Student: How does a nanobody hold on to a largely helical surface where asparagines and lysines surround a few hydrophobic side chains?

Tutor: It must cover the greasy parts while satisfying the polar groups it takes away from water. Our target is bacterial ribose 5-phosphate isomerase B. All structures and outcomes here are computed, not measured.

Student: The target reads: MNIIIASDHAGYNLKENIKKNISKFNLNIKDVGCYSNDSVDYPVYAHKLIKEFTLNKYNFGILICGTGNGIAMTANKYKDIRAAVCWNNEIAKLVKKHNNANILCLPARFISLEMANKIINNFINSDFEGGRHLKRIKKINK

The starting nanobody, numbered sequentially rather than by an antibody scheme, reads: DVQLQESGGGLVQAGGSLRLSCAASGSSVSDNIMGWWRQAPGKEREFVARIFSGGSTKLADSVKGRFTISIDSAENTLALQMNRLKPEDTAVYYCFAFSSDVYWGQGTQVTVSS

Backbone model:
């Protein structure tokens, strides 16, 4: 499983801790920034991640900012991207199962590392159900 | 929150088989990413296998074709079936679980004699 991750400065510390945990499962994760706590613009890193995501084969991406909303809005400007903000484990299951989300967005200022771990765990362990859900998501890009 | 207890380790001849078990409490195995790491004498800990609750598995290249990882949701256990064991498989085997944090078992010794 190949994962790509990025954040703005508000998500930097959460991103670094997620990378530590993911390495324990022998999952491949590529970090495309940001690389410090210095103030940066979240759209820069959303664009960087999505461009890399579409050029190479990744199973999903993780985008992190303060609320998760701005980085998700930026990612969703791309036609084949389904970015979803998740703040609990039930939403993380459903965005995979029902919406086949390919970008997981995390609100660093509103969740703990423990909650982020639960969200990622549920997202990884859930499979897209297809069927009527496939028909619905095909209408997103009309 | 998750507690893990390994069992099934022991001494076995090269070419033999062992089945390790990991009993989980405090959480369902189906709510976790489950797996095995091992540490041979004088070496760093190395990845052996992991399983997602949906059944997707990954095994280290050194054990592919010989080891099988599985979950029993009814018994709330993780298993590692180890076949065609080699002396280089000698290690302490650790169960792990990932949910709200990373949880480790205490380990079980596997010794493969030539």
């Amino acid at each position: 499983m190949n994962i790509i991750i990025a954040s703005d400065h508000a998500g930097y510390n959460l991103k670094e801790n997620i990378k530590k945990n993911i390495s324990k499962f022998n999952l491949n994760i590529k970090d495309v920034g940001c690389y410090s706590n210095d103030s940066v613009d979240y759209p820069v890193y959303a664009h960087k991640l999505i461009k890399e995501f579409t050029l190479n084969k990744y199973n999903f991406g993780i985008l992190i900012c303060g609320t998760g909303n701005g980085i998700a809005m930026t990612a969703n400007k791309y036609k084949d991207i389904r970015a979803a903000v998740c703040w609990n484990n039930e939403i993380a299951k459903l965005v995979k199962k029902h919406n086949n989300a390919n970008i997981l967005c995390l609100p660093a200022r509103f969740i703990s590392l423990e909650m982020a771990n639960k969200i990622i765990n549920n997202f990884i362990n859930s499979d897209f159900e297809g069927g009527r859900h496939l028909k619905r998501i095909k209408k997103i890009n009309k | 929150d998750v507690q893990l207890q390994e069992s099934g380790g022991g001494l076995v001849q090269a070419g033999g088989s062992l089945r390790l078990s990991c009993a989980a409490s405090g959480s369902s195995v189906s709510d976790n990413i489950m797996g095995w790491w091992r540490q041979a004498p004088g070496k760093e800990r190395e990845f052996v296998a992991r399983i997602f609750s949906g059944g997707s598995t990954k095994l280290a290249d050194s054990v592919k074709g010989r080891f099988t990882i599985s979950i029993d949701s009814a018994e709330n256990t993780l298993a590692l079936q180890m076949n065609r064991l080699k002396p280089e498989d000698t290690a302490v085997y650790y169960c792990f679980a990932f949910s709200s944090d990373v949880y480790w078992g205490q380990g079980t010794q596997v010794t493969v004699s030539s």

Binder Arg50, in CDR2, grazes target Phe25 and Leu27. What happens to binding with R50V?

Tutor: Predicted binding improves, making this the current lead. Val50 just brushes Phe25, while binder Phe52 gains contact with Leu27. Removing a long, charged side chain probably lets these hydrophobic groups settle together.

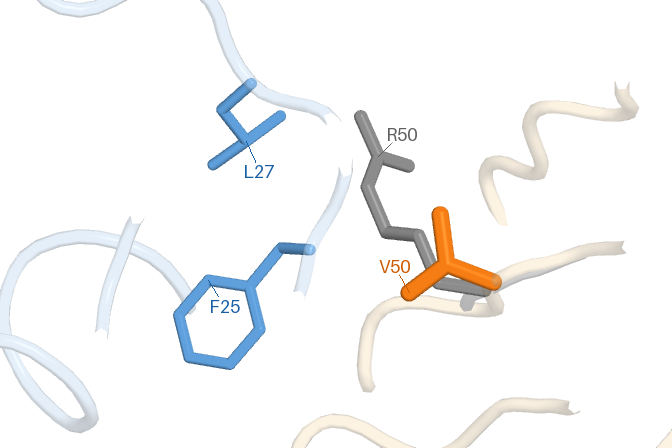
R50V near target Phe25 and Leu27, with the old side chain gray, the new one orange and target residues blue. Only one of the repeated predictions is pictured each time, with dashes for its possible hydrogen bonds; the discussion ignores those that don't recur across predictions.

Student: Binder Phe98, in CDR3, rests against target Asn21, Phe25, Asn117 and Asn121. Does F98I leave affinity intact?

Tutor: No, predicted affinity drops sharply, and no reliable pose emerges. Isoleucine probably cannot span that patch as a flat ring does.

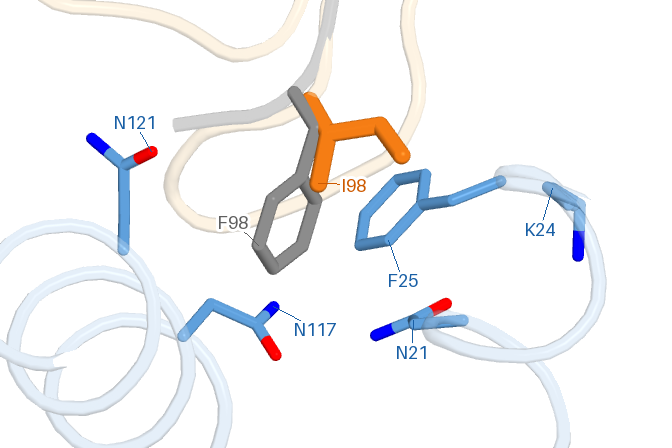
F98I laid onto the earlier design's pose, near target Asn21, Phe25, Asn117 and Asn121.

Student: Binder Lys58, in CDR2, hydrogen-bonds to the backbone of target Asn26. How would K58Q change engagement?

Tutor: Modelled engagement is about the same, so the lead keeps lysine. Gln58 bonds to the backbone of target Met1 instead, perhaps an even trade.

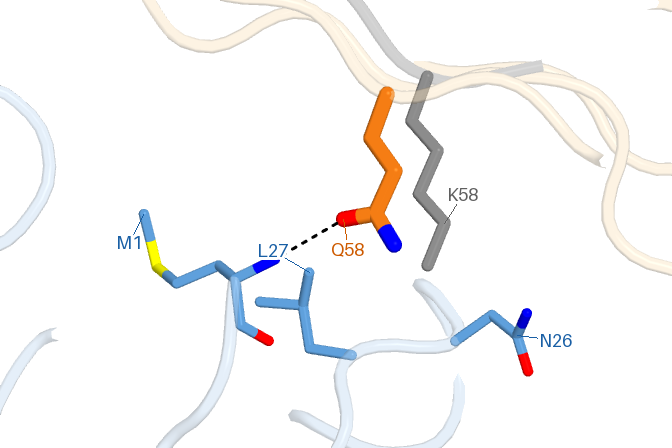
K58Q with target Met1, Asn26 and Leu27.

Student: In CDR3, Phe96 contacts target Phe25, while Ser100 lies against target Lys118 and makes a backbone hydrogen bond to Asn117. What happens with F96E+S100A?

Tutor: Binding is expected to deteriorate badly, and the pose is uncertain. A carboxylate beside Phe25 could be costly, but the two edits cannot be separated.

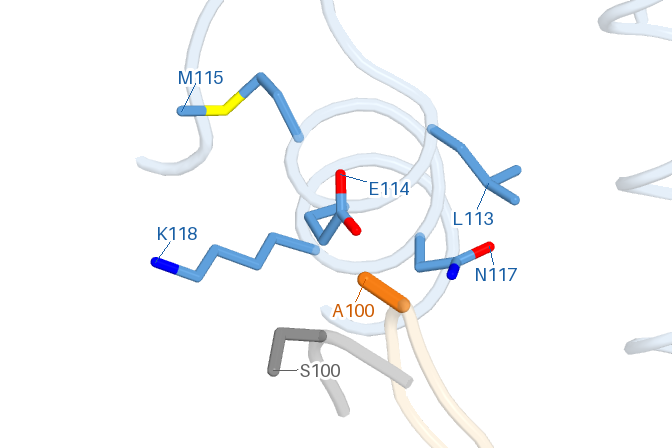
S100A, with the variant laid onto the earlier design's pose, near target Glu114, Asn117 and Lys118.

Student: Does affinity survive F98V, replacing the ring that lies between target Phe25 and Asn121?

Tutor: No, computed affinity falls steeply, with no dependable pose. Valine presumably reaches even less of the patch than isoleucine.

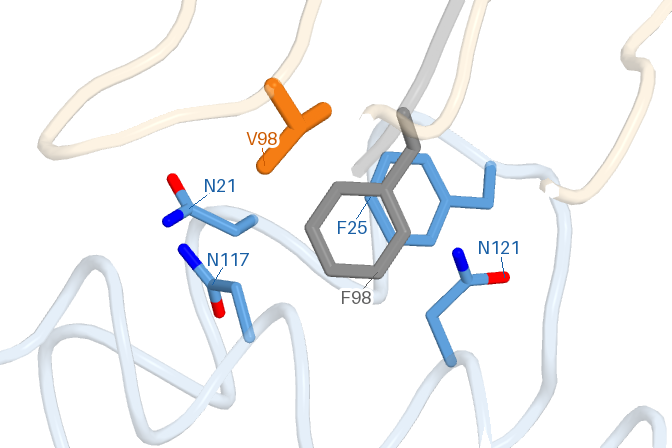
F98V with target Asn21, Phe25, Asn117 and Asn121.

Student: How would F96Y alter engagement, adding a hydroxyl to the binder ring that meets target Phe25?

Tutor: It greatly weakens predicted engagement, leaving no trustworthy pose. There may be neither room nor a partner for a polar group here.

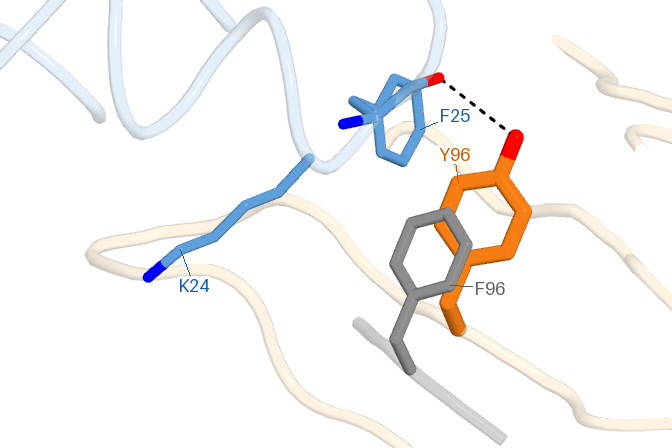
F96Y with target Lys24 and Phe25.

Student: Binder Val102, in CDR3, sits against target Asn21 and Lys24. What does V102Q do?

Tutor: Modelled binding deteriorates severely, and the binder's placement is unresolved. A longer, polar side chain may not fit where compact valine does.

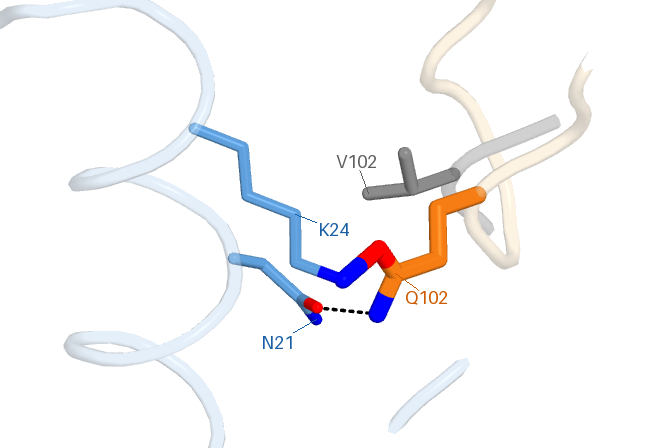
V102Q with target Asn21 and Lys24.

Student: Binder Ser99, in CDR3, only skims target Asn117, Lys118 and Asn121. Is affinity preserved with S99W?

Tutor: Predicted affinity actually increases, and this becomes the current lead. Trp99 lies across Lys118, Asn121 and Asn122, and binder Phe98 takes over from Asp31 in making a backbone hydrogen bond to Asn121. The broad indole probably covers lysine methylenes and flat amides that serine leaves exposed.

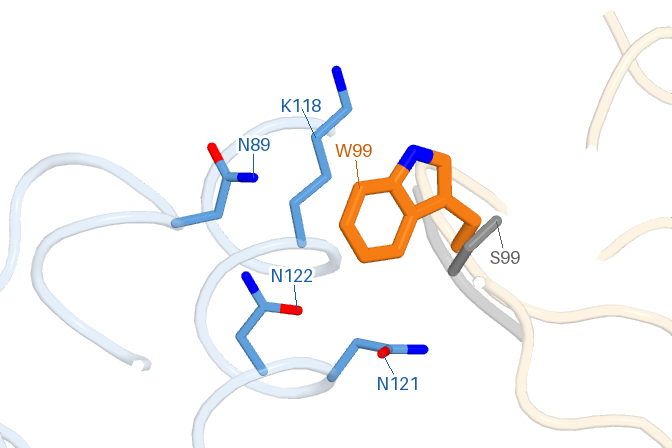
S99W with target Lys118, Asn121 and Asn122.

Student: How would V102L change engagement where the binder's valine meets target Asn21 and Lys24?

Tutor: Computed engagement weakens greatly. Leu102 keeps Lys24 but loses Asn21. Taken with glutamine, this suggests that valine's short, branched shape matters beyond being hydrophobic.

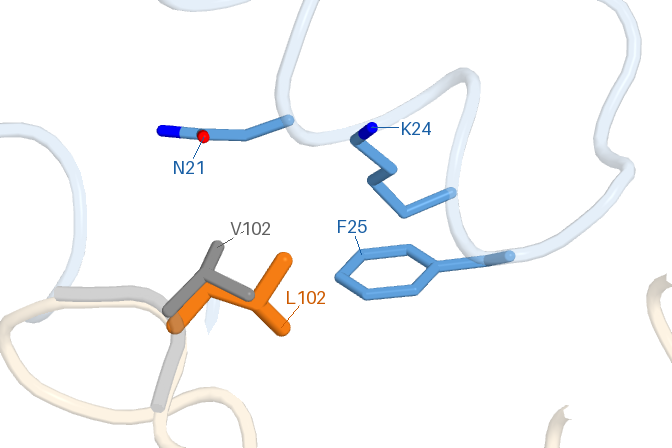
V102L with target Asn21, Lys24 and Phe25.

Student: Binder Ser100 now touches target Glu114 as well as Lys118, and keeps its bond to Asn117. What happens with S100R?

Tutor: Predicted binding is far poorer, without a credible pose. Arginine might have paired with Glu114, but its bulk, or its charge beside Lys118, may outweigh that.

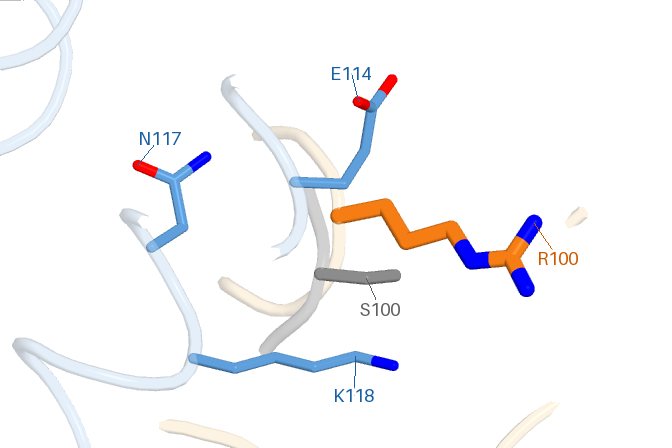
S100R with target Glu114, Asn117 and Lys118.

Student: Binder Phe52, in CDR2, covers target Leu27 and Ile124, and Phe98 still spans its patch around Phe25. Does F52I+F98S leave affinity intact?

Tutor: No, expected affinity plunges, and no firm pose appears. Given the earlier variants, losing Phe98 could suffice, so we learn little about Ile52.

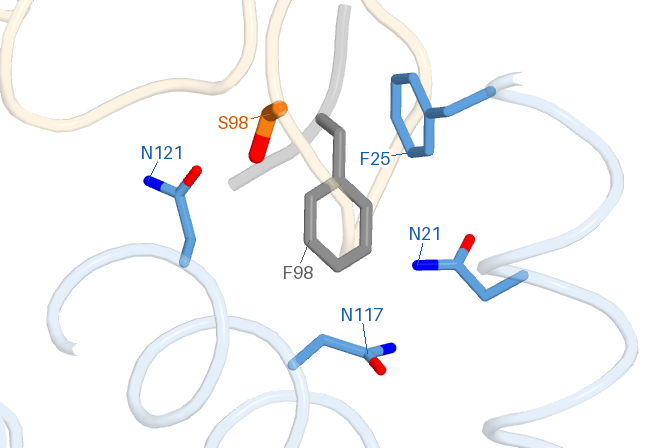
F98S with target Asn21, Phe25, Asn117 and Asn121.

Student: Binder Trp99 covers target Lys118, Asn121 and Asn122. How would W99D affect engagement?

Tutor: It weakens sharply in the prediction. Asp99 only skims Asn117, Lys118 and Asn121, although binder Asp31 regains its bond to Asn121. Coverage of Lys118 seems more valuable than an opposite charge nearby.

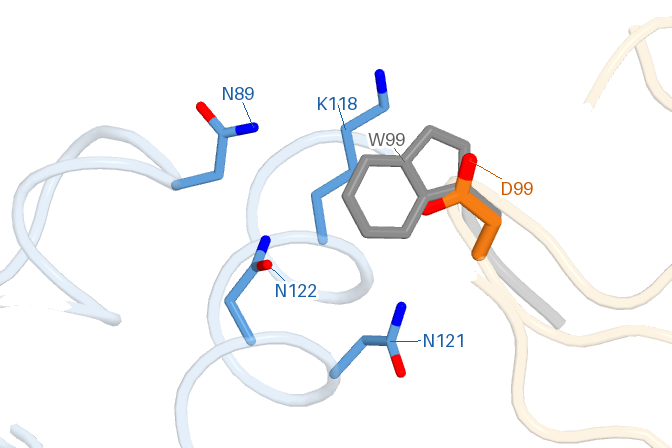
W99D with target Lys118, Asn121 and Asn122.

Student: Binder Val50 brushes target Phe25, and Phe52 rests on Leu27 and Ile124. What happens with V50N+F52W?

Tutor: Computed binding deteriorates markedly. Asn50 hydrogen-bonds to the Phe25 backbone, but Trp52 merely grazes target Met1 and Asn125. Binder Ser53 loses a hydrogen bond to Asn125, and framework Trp104 leaves target Lys24. Lost hydrophobic contact may explain it, though either edit could be responsible.

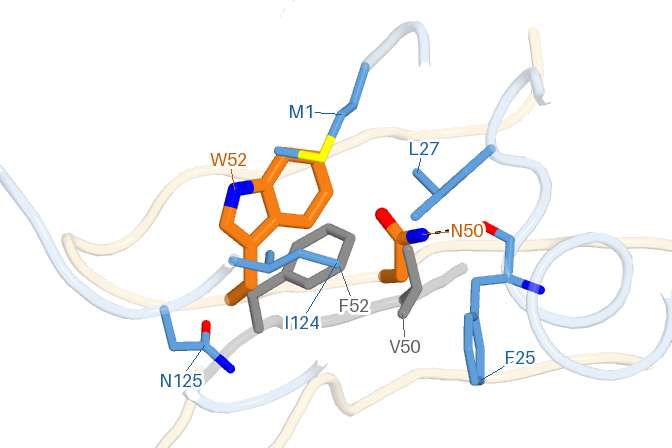
V50N+F52W with target Met1, Phe25, Leu27, Ile124 and Asn125.

Student: Asn32 in CDR1 is in faint contact with target Asn121, as is Gly54 in CDR2 with target Asn125. Does affinity hold with N32L+G54T?

Tutor: It rises in the prediction, and both edits join the current lead. Leu32 lightly touches Asn121 and Asn125, while Thr54 settles against Asn125. That added contact may help, but neither edit is tested alone.

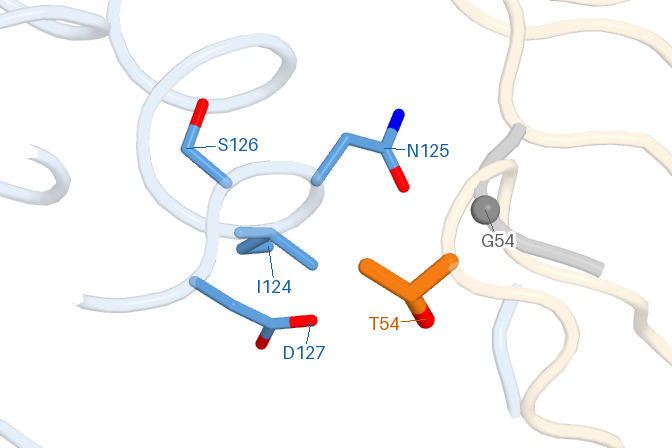
G54T with target Ile124, Asn125, Ser126 and Asp127.

Student: Binder Val50 now sits snugly against target Phe25. How would V50Y change engagement?

Tutor: Modelled engagement is much weaker. Tyr50 contacts Leu27 instead. Binder Leu32 gains a backbone bond to Asn125 and Phe52 reaches Met1, but packing is lost between Ser53 and Asn125, Phe98 and Asn21, and Trp104 and Lys24. The larger side chain probably shifts the whole binder.

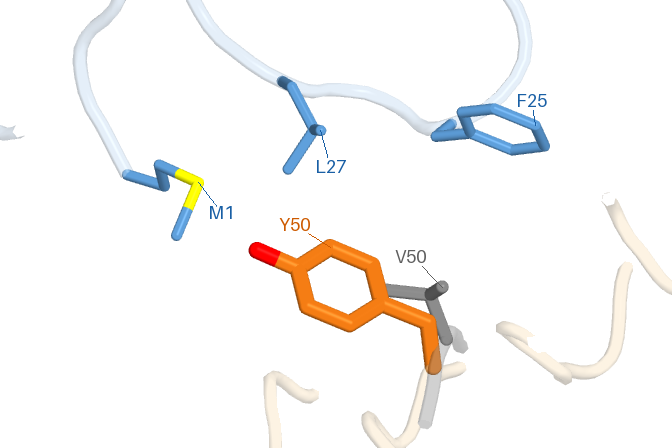
V50Y with target Met1, Phe25 and Leu27.

Student: Binder Ser53, in CDR2, presses against target Asn125 and hydrogen-bonds to it, including through the backbone. What happens with S53G?

Tutor: Predicted binding improves, so it becomes the current lead. Gly53 keeps only the backbone bond. Binder Leu32 gains a backbone bond to Asn125, and Trp99 bonds backbone to backbone with target Lys118. Glycine may let the main chain seat more closely.

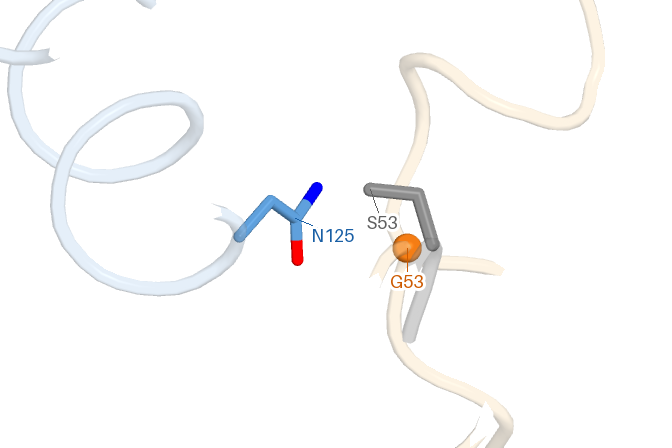
S53G with target Asn125.

Student: In this lead, Phe98 touches target Asn21, Phe25, Asn117 and Asn121. Does F98I leave affinity intact in this background?

Tutor: No, predicted affinity drops heavily again. Ile98 retains only Phe25 and the backbone bond to Asn121. Binder Asp31 gains a salt bridge to target Lys93 and a backbone bond to Asn125, and Val102 reaches Phe25. However, Ile33 loses Phe25 and framework Trp37 lets go of Lys24, suggesting that the ring helps position the whole interface.

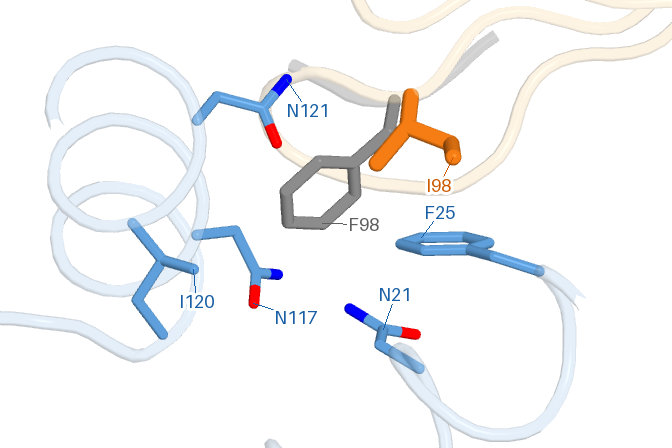
F98I with target Asn21, Phe25, Asn117, Ile120 and Asn121.

Student: Binder Leu32 bonds through its backbone to target Asn125, and Trp99 covers Lys118, Asn121 and Asn122. How would L32S+W99Y change engagement?

Tutor: It weakens greatly in the model. Ser32 keeps the bond. Tyr99 holds Lys118 and gains a backbone bond to Asn121, but no longer covers Asn121 or Asn122. Binder Phe52 reaches Met1, while Trp104 loses Lys24. The smaller ring may be the cause, though L32S could contribute.

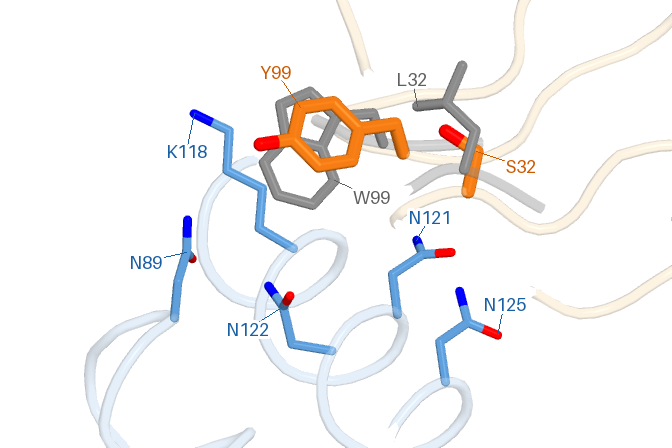
L32S+W99Y with target Lys118, Asn121, Asn122 and Asn125.

Student: Which design is best overall?

Tutor: The one carrying N32L+R50V+S53G+G54T+S99W. It is predicted to bind far better than the start, with a confidently modelled interface.

Its sequence is: DVQLQESGGGLVQAGGSLRLSCAASGSSVSDLIMGWWRQAPGKEREFVAVIFGTGSTKLADSVKGRFTISIDSAENTLALQMNRLKPEDTAVYYCFAFWSDVYWGQGTQVTVSS

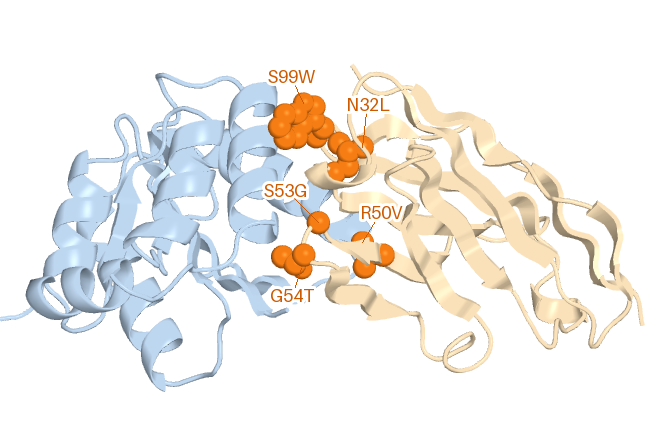
The final complex, with the target pale blue, the binder pale orange and side chains that differ from the start as orange spheres.

Student: So what does this target want from a binder?

Tutor: The predictions favor a hydrophobic enclosure around target Phe25, built from binder Ile33, Phe47, Phe96 and Phe98, with compact valine at 50 and Phe52 covering target Leu27 and Ile124. They favor tryptophan at 99 across target Lys118, Asn121 and Asn122, small serine at 100, and valine at 102 beside Trp37 and Trp104 on target Lys24. Near target Asn125, they favor glycine at 53 and backbone hydrogen bonds, with Leu32 and Thr54 supported only as a pair. Position 58 accepts lysine or glutamine.

They disfavor replacing the ring at 98 with something smaller, adding a hydroxyl at 96, enlarging 50, 100 or 102, and putting aspartate at 99. On this surface, a close fit appears to count for more than charge pairing.